# Mutations in a minibinder against the ribonuclease P protein component

The target was the ribonuclease P protein component from Cytophagales.

Target sequence: MPSGVSASAEEKPEQKVRSYSFPKEEHLCRKKLIDELFGRGSSFGLYPLRLVWLPTDASVAAPPQVLVSVSKRSFKRAVDRNELKRLMREAYRLNKHRLTEAAGGHSIGQLAIIYTGKEKKPFALVEKKLISGLERLLTEPYVAPATKDRKKRP

Starting binder sequence: NEEEELIEEFLRYFSRFMLASSLDDDEEDEEYYQEARSEFYSFLSENGLGEIGTVIFEIEGTVFYREEDGDVSVYDAEEEQ

This is the structural model for those sequences.
Amino acid sequence: MPSGVSASAEEKPEQKVRSYSFPKEEHLCRKKLIDELFGRGSSFGLYPLRLVWLPTDASVAAPPQVLVSVSKRSFKRAVDRNELKRLMREAYRLNKHRLTEAAGGHSIGQLAIIYTGKEKKPFALVEKKLISGLERLLTEPYVAPATKDRKKRP
Amino acid sequence: NEEEELIEEFLRYFSRFMLASSLDDDEEDEEYYQEARSEFYSFLSENGLGEIGTVIFEIEGTVFYREEDGDVSVYDAEEEQ
């Protein structure tokens, strides 16, 4: 009983199932990885954010390890820092696909998203700047530090 | 290029200091914070950077300013004029 109609279909592009989750295994929290990020990471600023990042081997299939940072020097009250961290994580969660689903560009191993402003900015601005930062990460040159260093280790 | 290397080093010390002051894992490691803070301000002093009340660097539209109380604040250059 062969099918007689192997017609061409108007195939729609395969629809991606996009995840907006930011699960704990993607949170950068291991001290060794954090030390490596700030020892060798490259960075750029898009006020009120600064992004610090390390590339990883393209053969690594794991998503980036990400942390958000809001300084006690800028915001004295823990409630204010936690609110801003939640806002930054939300912005990342909604937009991480711009980094993880891009064709081409760097494979990112670790990323720190640092809030450098002294006042809370609206979510729309923070999200806009984060989107710009994530897209810039795809093509930003990685600049390794000079290797002579003083206090890198005891 | 010594100036570019100095800026990169500044940004590493600054970023580590900002991270140390915000620990994302509920851990507040006072020793780690104090070390990062001390290293940052020693770096400024050793390189003659950050005279009180002055701009330390302006980098890609971001201003790093040494406040009167000695803190380093970050501003958007577009808003500082």

All structures, and the effect of each mutation on binding, came from computational prediction and were not measured.

## Tyrosine in place of Phe17

Phe17, in the binder's first helix, lay against the target's Arg73. With tyrosine there, the mutant was predicted to bind about as well as the starting design, which remained the working design. The new ring only grazed Arg73, while a salt bridge appeared between binder Asp29 and target Lys31. The added hydroxyl seemed to offer no net advantage.

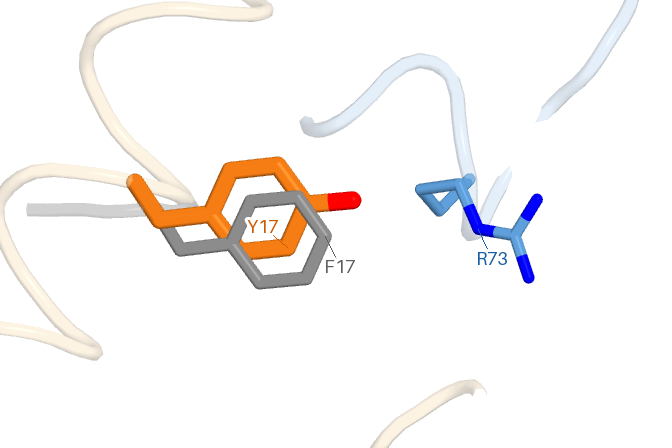
Tyrosine in place of binder Phe17 beside target Arg73, with the old side chain in gray, the new one in orange and target residues in blue. The close-ups each come from a single predicted structure, whose polar contacts are dashed; the discussion ignores those that don't recur across predictions.

## Arginine in place of Glu8

Glu8, also in the first helix, made only glancing contact with the target's Val143. Arginine was predicted to bind better, and this mutant became the working design. Arg8 packed against Val143, although binder Arg12 lost its hydrogen bond to the backbone of target Gly41. Arginine's longer hydrocarbon stem probably made a better partner for the nonpolar valine.

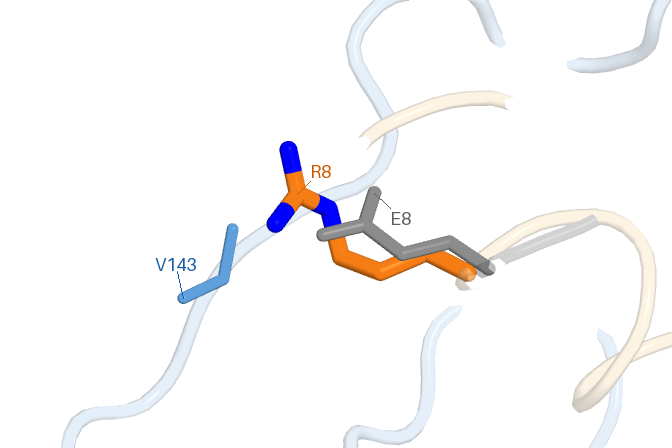
Arginine in place of binder Glu8, with target Val143.

## Aspartate in place of Glu60

From a binder loop, Glu60 formed a salt bridge with the target's Arg136. Shortening it to aspartate weakened predicted binding, and the mutation was dropped. The bridge survived, but binder Met18 lost its packing on target Ile114. Reaching Arg136 with a shorter acid may have pulled the binder slightly out of position.

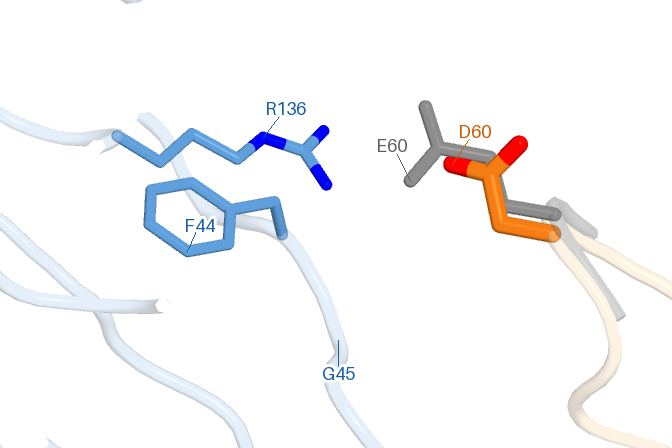
Aspartate in place of binder Glu60, with target Phe44, Gly45 and Arg136.

## Tyrosine in place of Glu5

Glu5, early in the binder's first helix, rested on the target's Ala146 and hydrogen-bonded to its backbone. The tyrosine mutant was predicted to bind worse and was set aside. Tyr5 packed on target Ala146 and Arg150 but made no such hydrogen bond, suggesting that ring packing could not stand in for the carboxylate.

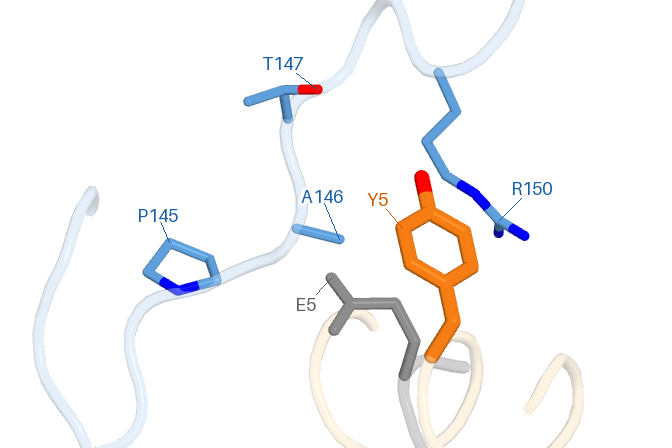
Tyrosine in place of binder Glu5, with target Pro145, Ala146, Thr147 and Arg150.

## Asparagine in place of Arg12

Arg12, in the binder's first helix, brushed the target's Phe38, Gly39 and Arg40. Predicted binding was far worse with asparagine, so arginine stayed. Asn12 made similarly light contacts, but the interface shifted elsewhere. Binder Leu23 and Asp25 lost their backbone hydrogen bond and salt bridge to target Lys72, and binder Met18 left target Ile114. New packing of binder Asp24 on target Lys72 and binder Tyr32 on target Lys31 evidently did not compensate. Asparagine is a poor helix former and may have unsettled the helix.

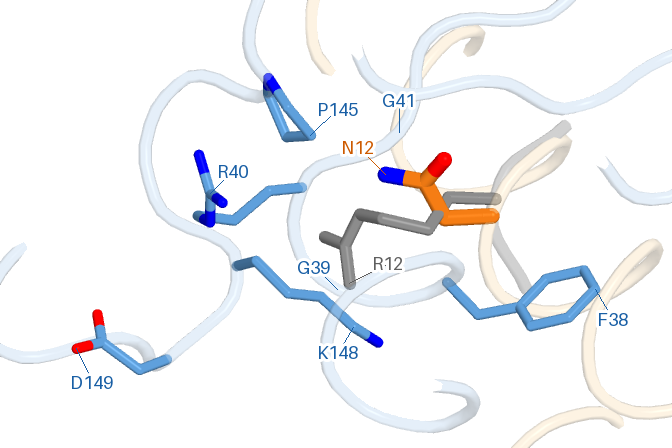
Asparagine in place of binder Arg12, with target residues including Phe38, Gly39, Arg40, Gly41 and Pro145.

## Tyrosine in place of Val74

Val74, on the binder's third strand, sat against the target's Tyr47 and Thr116. Tyrosine was predicted to bind far worse and was not kept. The mutant could not be placed on the target with confidence, so its contacts were unknown. Plausibly the large ring did not fit a space suited to compact valine.

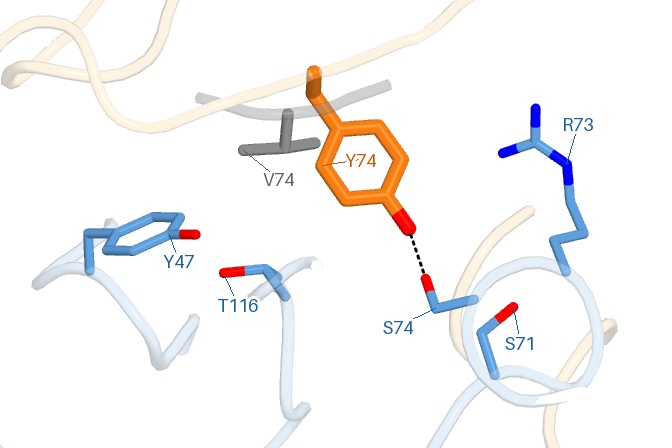
Tyrosine in place of binder Val74, with target residues including Tyr47 and Thr116.

## Asparagine in place of Ser15

Ser15, in the binder's first helix, packed on the target's Phe38. Asparagine left predicted binding essentially unchanged, and the working design kept serine. Asn15 still touched Phe38, reached target Val52 and hydrogen-bonded to target Ser43. There appeared to be room for a larger side chain, but these neutral contacts brought no clear benefit.

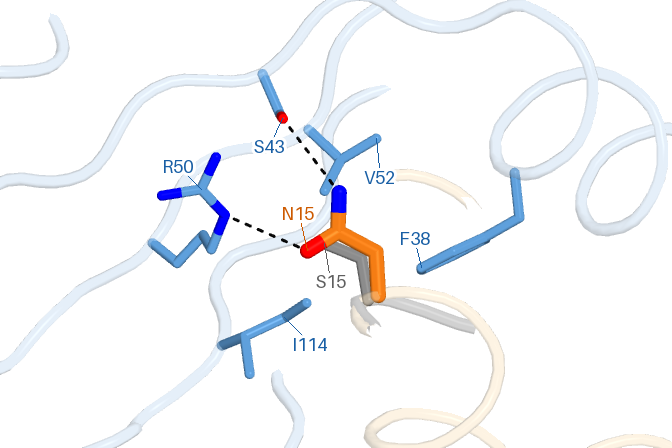
Asparagine in place of binder Ser15, with target Phe38, Ser43, Arg50, Val52 and Ile114.

## Isoleucine in place of Tyr75

On the binder's third strand, Tyr75 leaned on the target's Lys118. The isoleucine mutant was predicted to bind similarly and was not adopted. Ile75 merely skimmed target Tyr47. Binder Glu79 lost its salt bridge to target Lys121, while binder Arg12 gained packing on target Arg40. The ring's contact with Lys118 seemed dispensable.

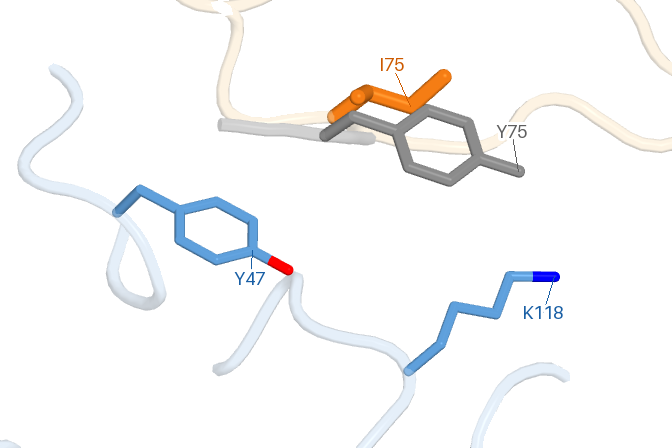
Isoleucine in place of binder Tyr75, with target Tyr47 and Lys118.

## Serine in place of Val72

Val72, on the same binder strand, had only slight contact with the target's Arg73. With serine the design was predicted to bind far worse, and valine was retained. No reliable binding arrangement emerged, which so small a lost contact could hardly explain. Valine favors strands and may have supported the binder's own fold in a way that small, polar serine could not.

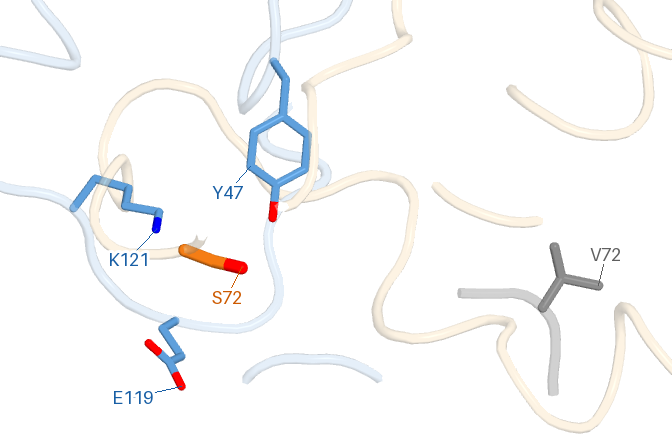
Serine in place of binder Val72, with the mutant laid onto the earlier design's pose and target Tyr47, Glu119 and Lys121 drawn.

## Serine in place of Asn47

Asn47, in the binder's second helix, hydrogen-bonded to Arg150 near the target's C-terminus. Serine gave worse predicted binding and was discarded. Ser47 had no consistent contact with the target. The missing bond was not necessarily the cause, since so small a side chain might also have supported its own helix less well.

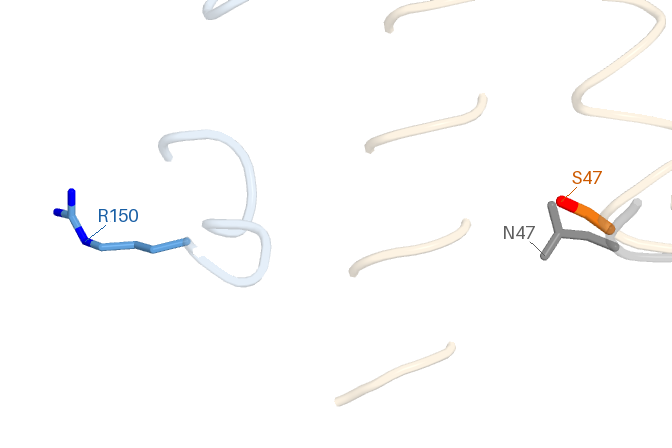
Serine in place of binder Asn47, with target Arg150.

## Asparagine in place of Asp71

Asp71, on the binder's third strand, packed against the target's Arg73 and formed a salt bridge with it. Asparagine made no appreciable difference to predicted binding, and aspartate stayed. Asn71 kept the packing and hydrogen-bonded to Arg73, while binder Met18 lost contact with target Ser71. A neutral partner of similar shape apparently served this arginine about as well.

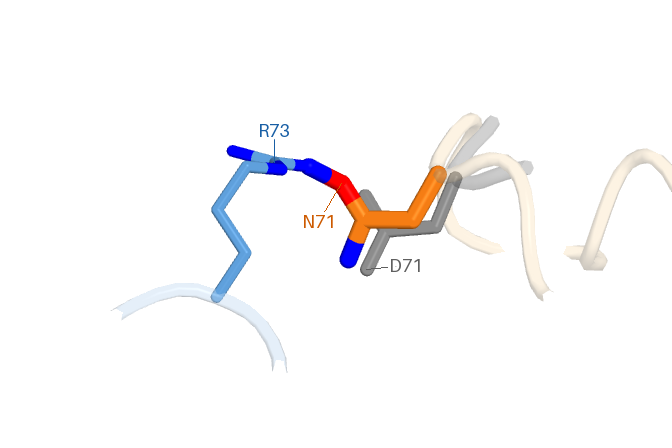
Asparagine in place of binder Asp71, with target Arg73.

## Tryptophan in place of Tyr13

Tyr13, in the binder's first helix, lightly touched the target's Asp149 and Arg150. The tryptophan mutant was predicted to bind much as before and was not carried forward. Trp13 found no lasting partner on the target, although binder Arg12 and Tyr32 gained packing on target Arg40 and Lys31, respectively. The position seemed peripheral to the interface.

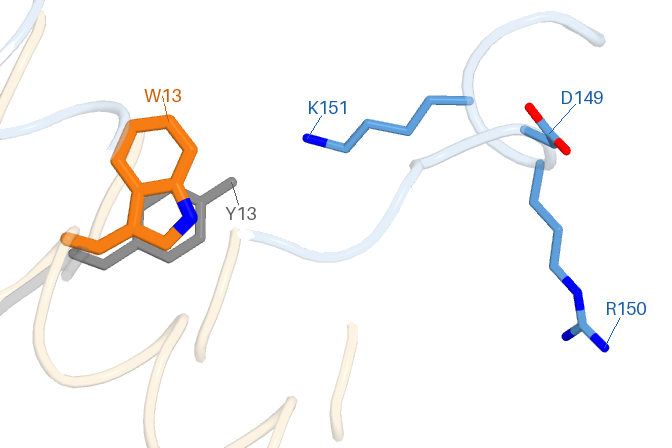
Tryptophan in place of binder Tyr13, with target Asp149, Arg150 and Lys151.

## Leucine in place of Phe64

Phe64, on the binder's second strand, just reached the target's Arg50. Leucine was predicted to bind worse, so phenylalanine remained. Leu64 made no stable target contact. Binder Glu60 also gave up target Arg136, instead pairing with target Arg50, packing on Phe44 and hydrogen-bonding to the backbone of Gly45. The aromatic ring may have helped hold the Glu60 loop in a more favorable position.

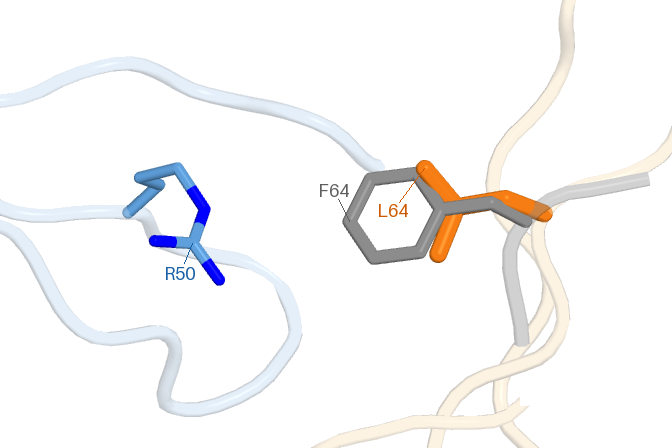
Leucine in place of binder Phe64, with target Arg50.

## Leucine in place of Asn47

The binder's Asn47, hydrogen-bonded to target Arg150, was next changed to leucine. Predicted binding held about level, and the working design stayed as it was. Like serine, leucine made no regular contact with the target, so losing the hydrogen bond could not alone explain the serine result. Leucine's stronger preference for helices may have offset the loss.

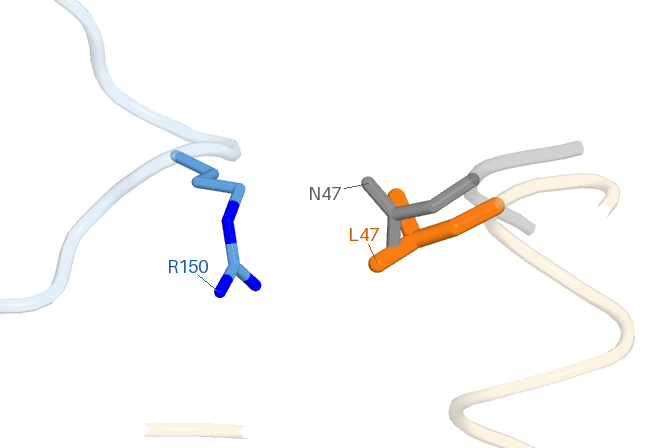
Leucine in place of binder Asn47, with target Arg150.

## Lysine in place of Glu5

Lysine reversed the charge of binder Glu5, which packed on target Ala146 and hydrogen-bonded to its backbone. This mutant was predicted to bind far worse and was dropped. Lys5 did not stay in contact with the target, and binder Asp25 lost its salt bridge to target Lys72. Both replacements for Glu5 removed the backbone bond, and lysine may also have been repelled by the target's basic tail.

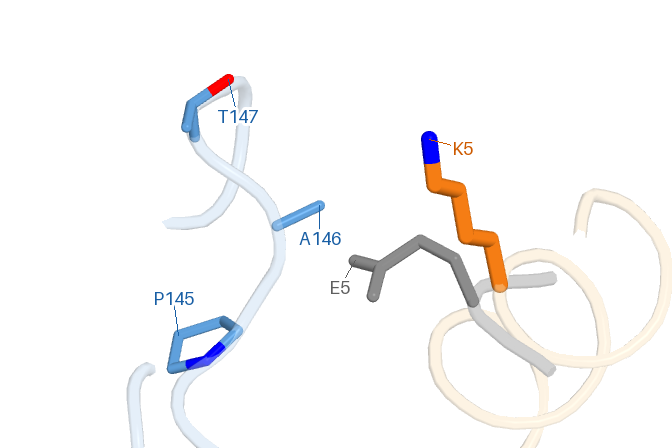
Lysine in place of binder Glu5, with target Pro145, Ala146 and Thr147.

## Aspartate in place of Ser15

Binder Ser15, resting on target Phe38, was changed to aspartate. The mutant was predicted to bind better and became the working design, now carrying Arg8 and Asp15. Asp15 packed on target Phe38, Arg50, Val52 and Ile114 and formed a salt bridge with Arg50. Binder Phe14 also gained packing on Arg50, and binder Met18 on target Thr116. Since similarly sized asparagine had not helped, the negative charge was the likely reason.

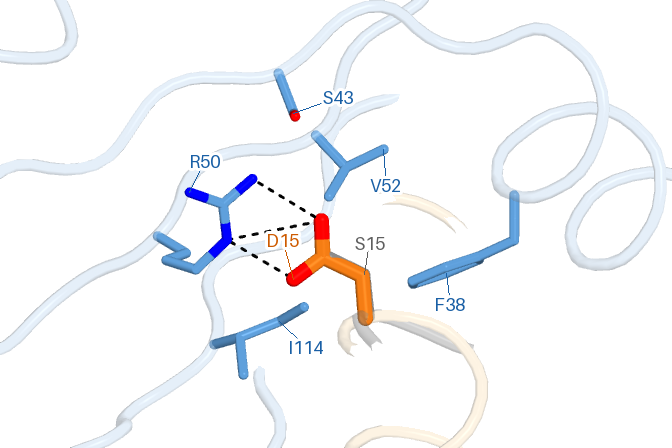
Aspartate in place of binder Ser15, with target Phe38, Ser43, Arg50, Val52 and Ile114.

## Valine in place of Ile59

Ile59, on the binder's first strand, had no persistent contact with the target. Valine was predicted to bind about equally well and was not adopted. It too stayed clear of the target, while a salt bridge from binder Asp24 to target Arg81 replaced that from binder Asp25 to target Lys72. Trimming a methyl group away from the interface apparently mattered little.

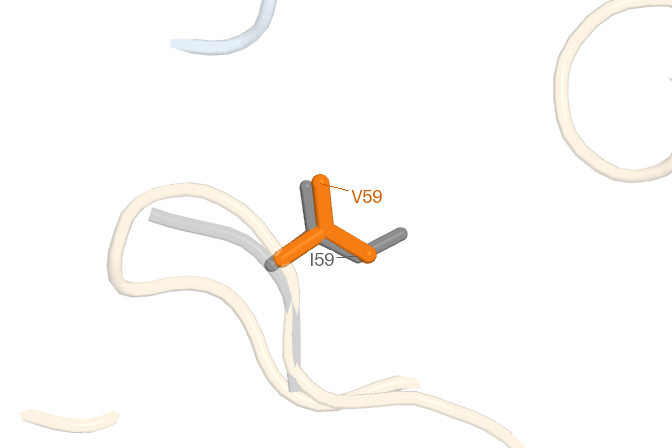
Valine in place of binder Ile59, with no target residue near enough to draw.

## Asparagine in place of Arg16

Arg16, in the binder's first helix, lay against the target's Phe38. Asparagine made predicted binding far worse, and arginine was kept. Asn16 still packed on Phe38, but binder Arg12 and Met18 lost their packing on target Gly39 and Thr116, respectively, and binder Ser73 lost its hydrogen bond to target Lys118. As at position 12, a short side chain ill suited to helices may have disturbed how the binder sat.

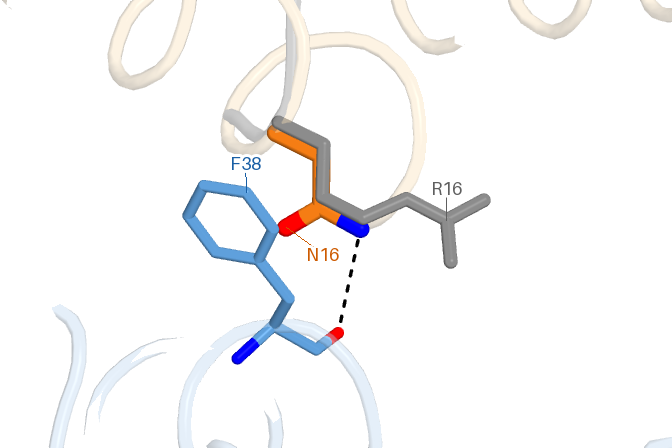
Asparagine in place of binder Arg16, with target Phe38.

## The best design and what the target favors

The best design carried arginine in place of Glu8 and aspartate in place of Ser15. It was predicted to bind far better than the starting design, with a confidently modelled interface.

Final binder sequence: NEEEELIREFLRYFDRFMLASSLDDDEEDEEYYQEARSEFYSFLSENGLGEIGTVIFEIEGTVFYREEDGDVSVYDAEEEQ

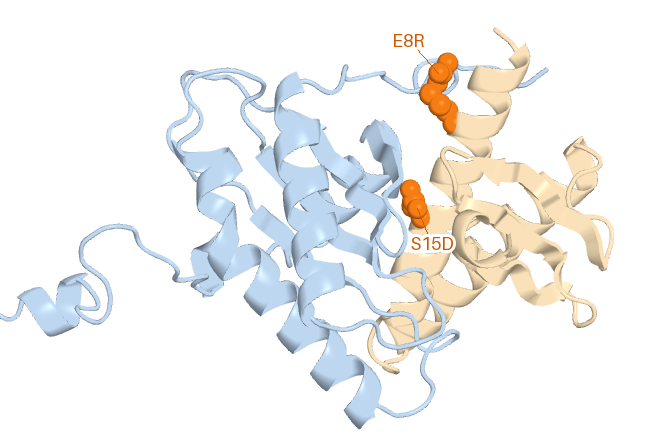
The final complex, with the target in pale blue, the binder in pale orange and the side chains that differ from the start as orange spheres.

The predictions favored an interface centered on the binder's first helix: a long side chain at position 8 against target Val143, a short acid at 15 paired with target Arg50, arginines at 12 and 16, and glutamate at 5 beside target Ala146. Binder Met18 and Leu19 supplied nonpolar packing on target Ile114, Phe38 and Leu67, and binder residues 21 to 25 held the target's Ser69 to Arg73 stretch, though none of these was mutated.

Beyond that helix, the predictions favored compact valine at binder position 74 against target Tyr47 and Thr116, valine at 72, phenylalanine at 64, and glutamate's full reach from 60 to target Arg136. Binder positions 13, 17, 59, 71 and 75 tolerated the mutations tried, and 47 accepted leucine but not serine. The changes they disfavored most were lysine at 5, asparagine at 12 or 16, serine at 72 and a bulky tyrosine at 74.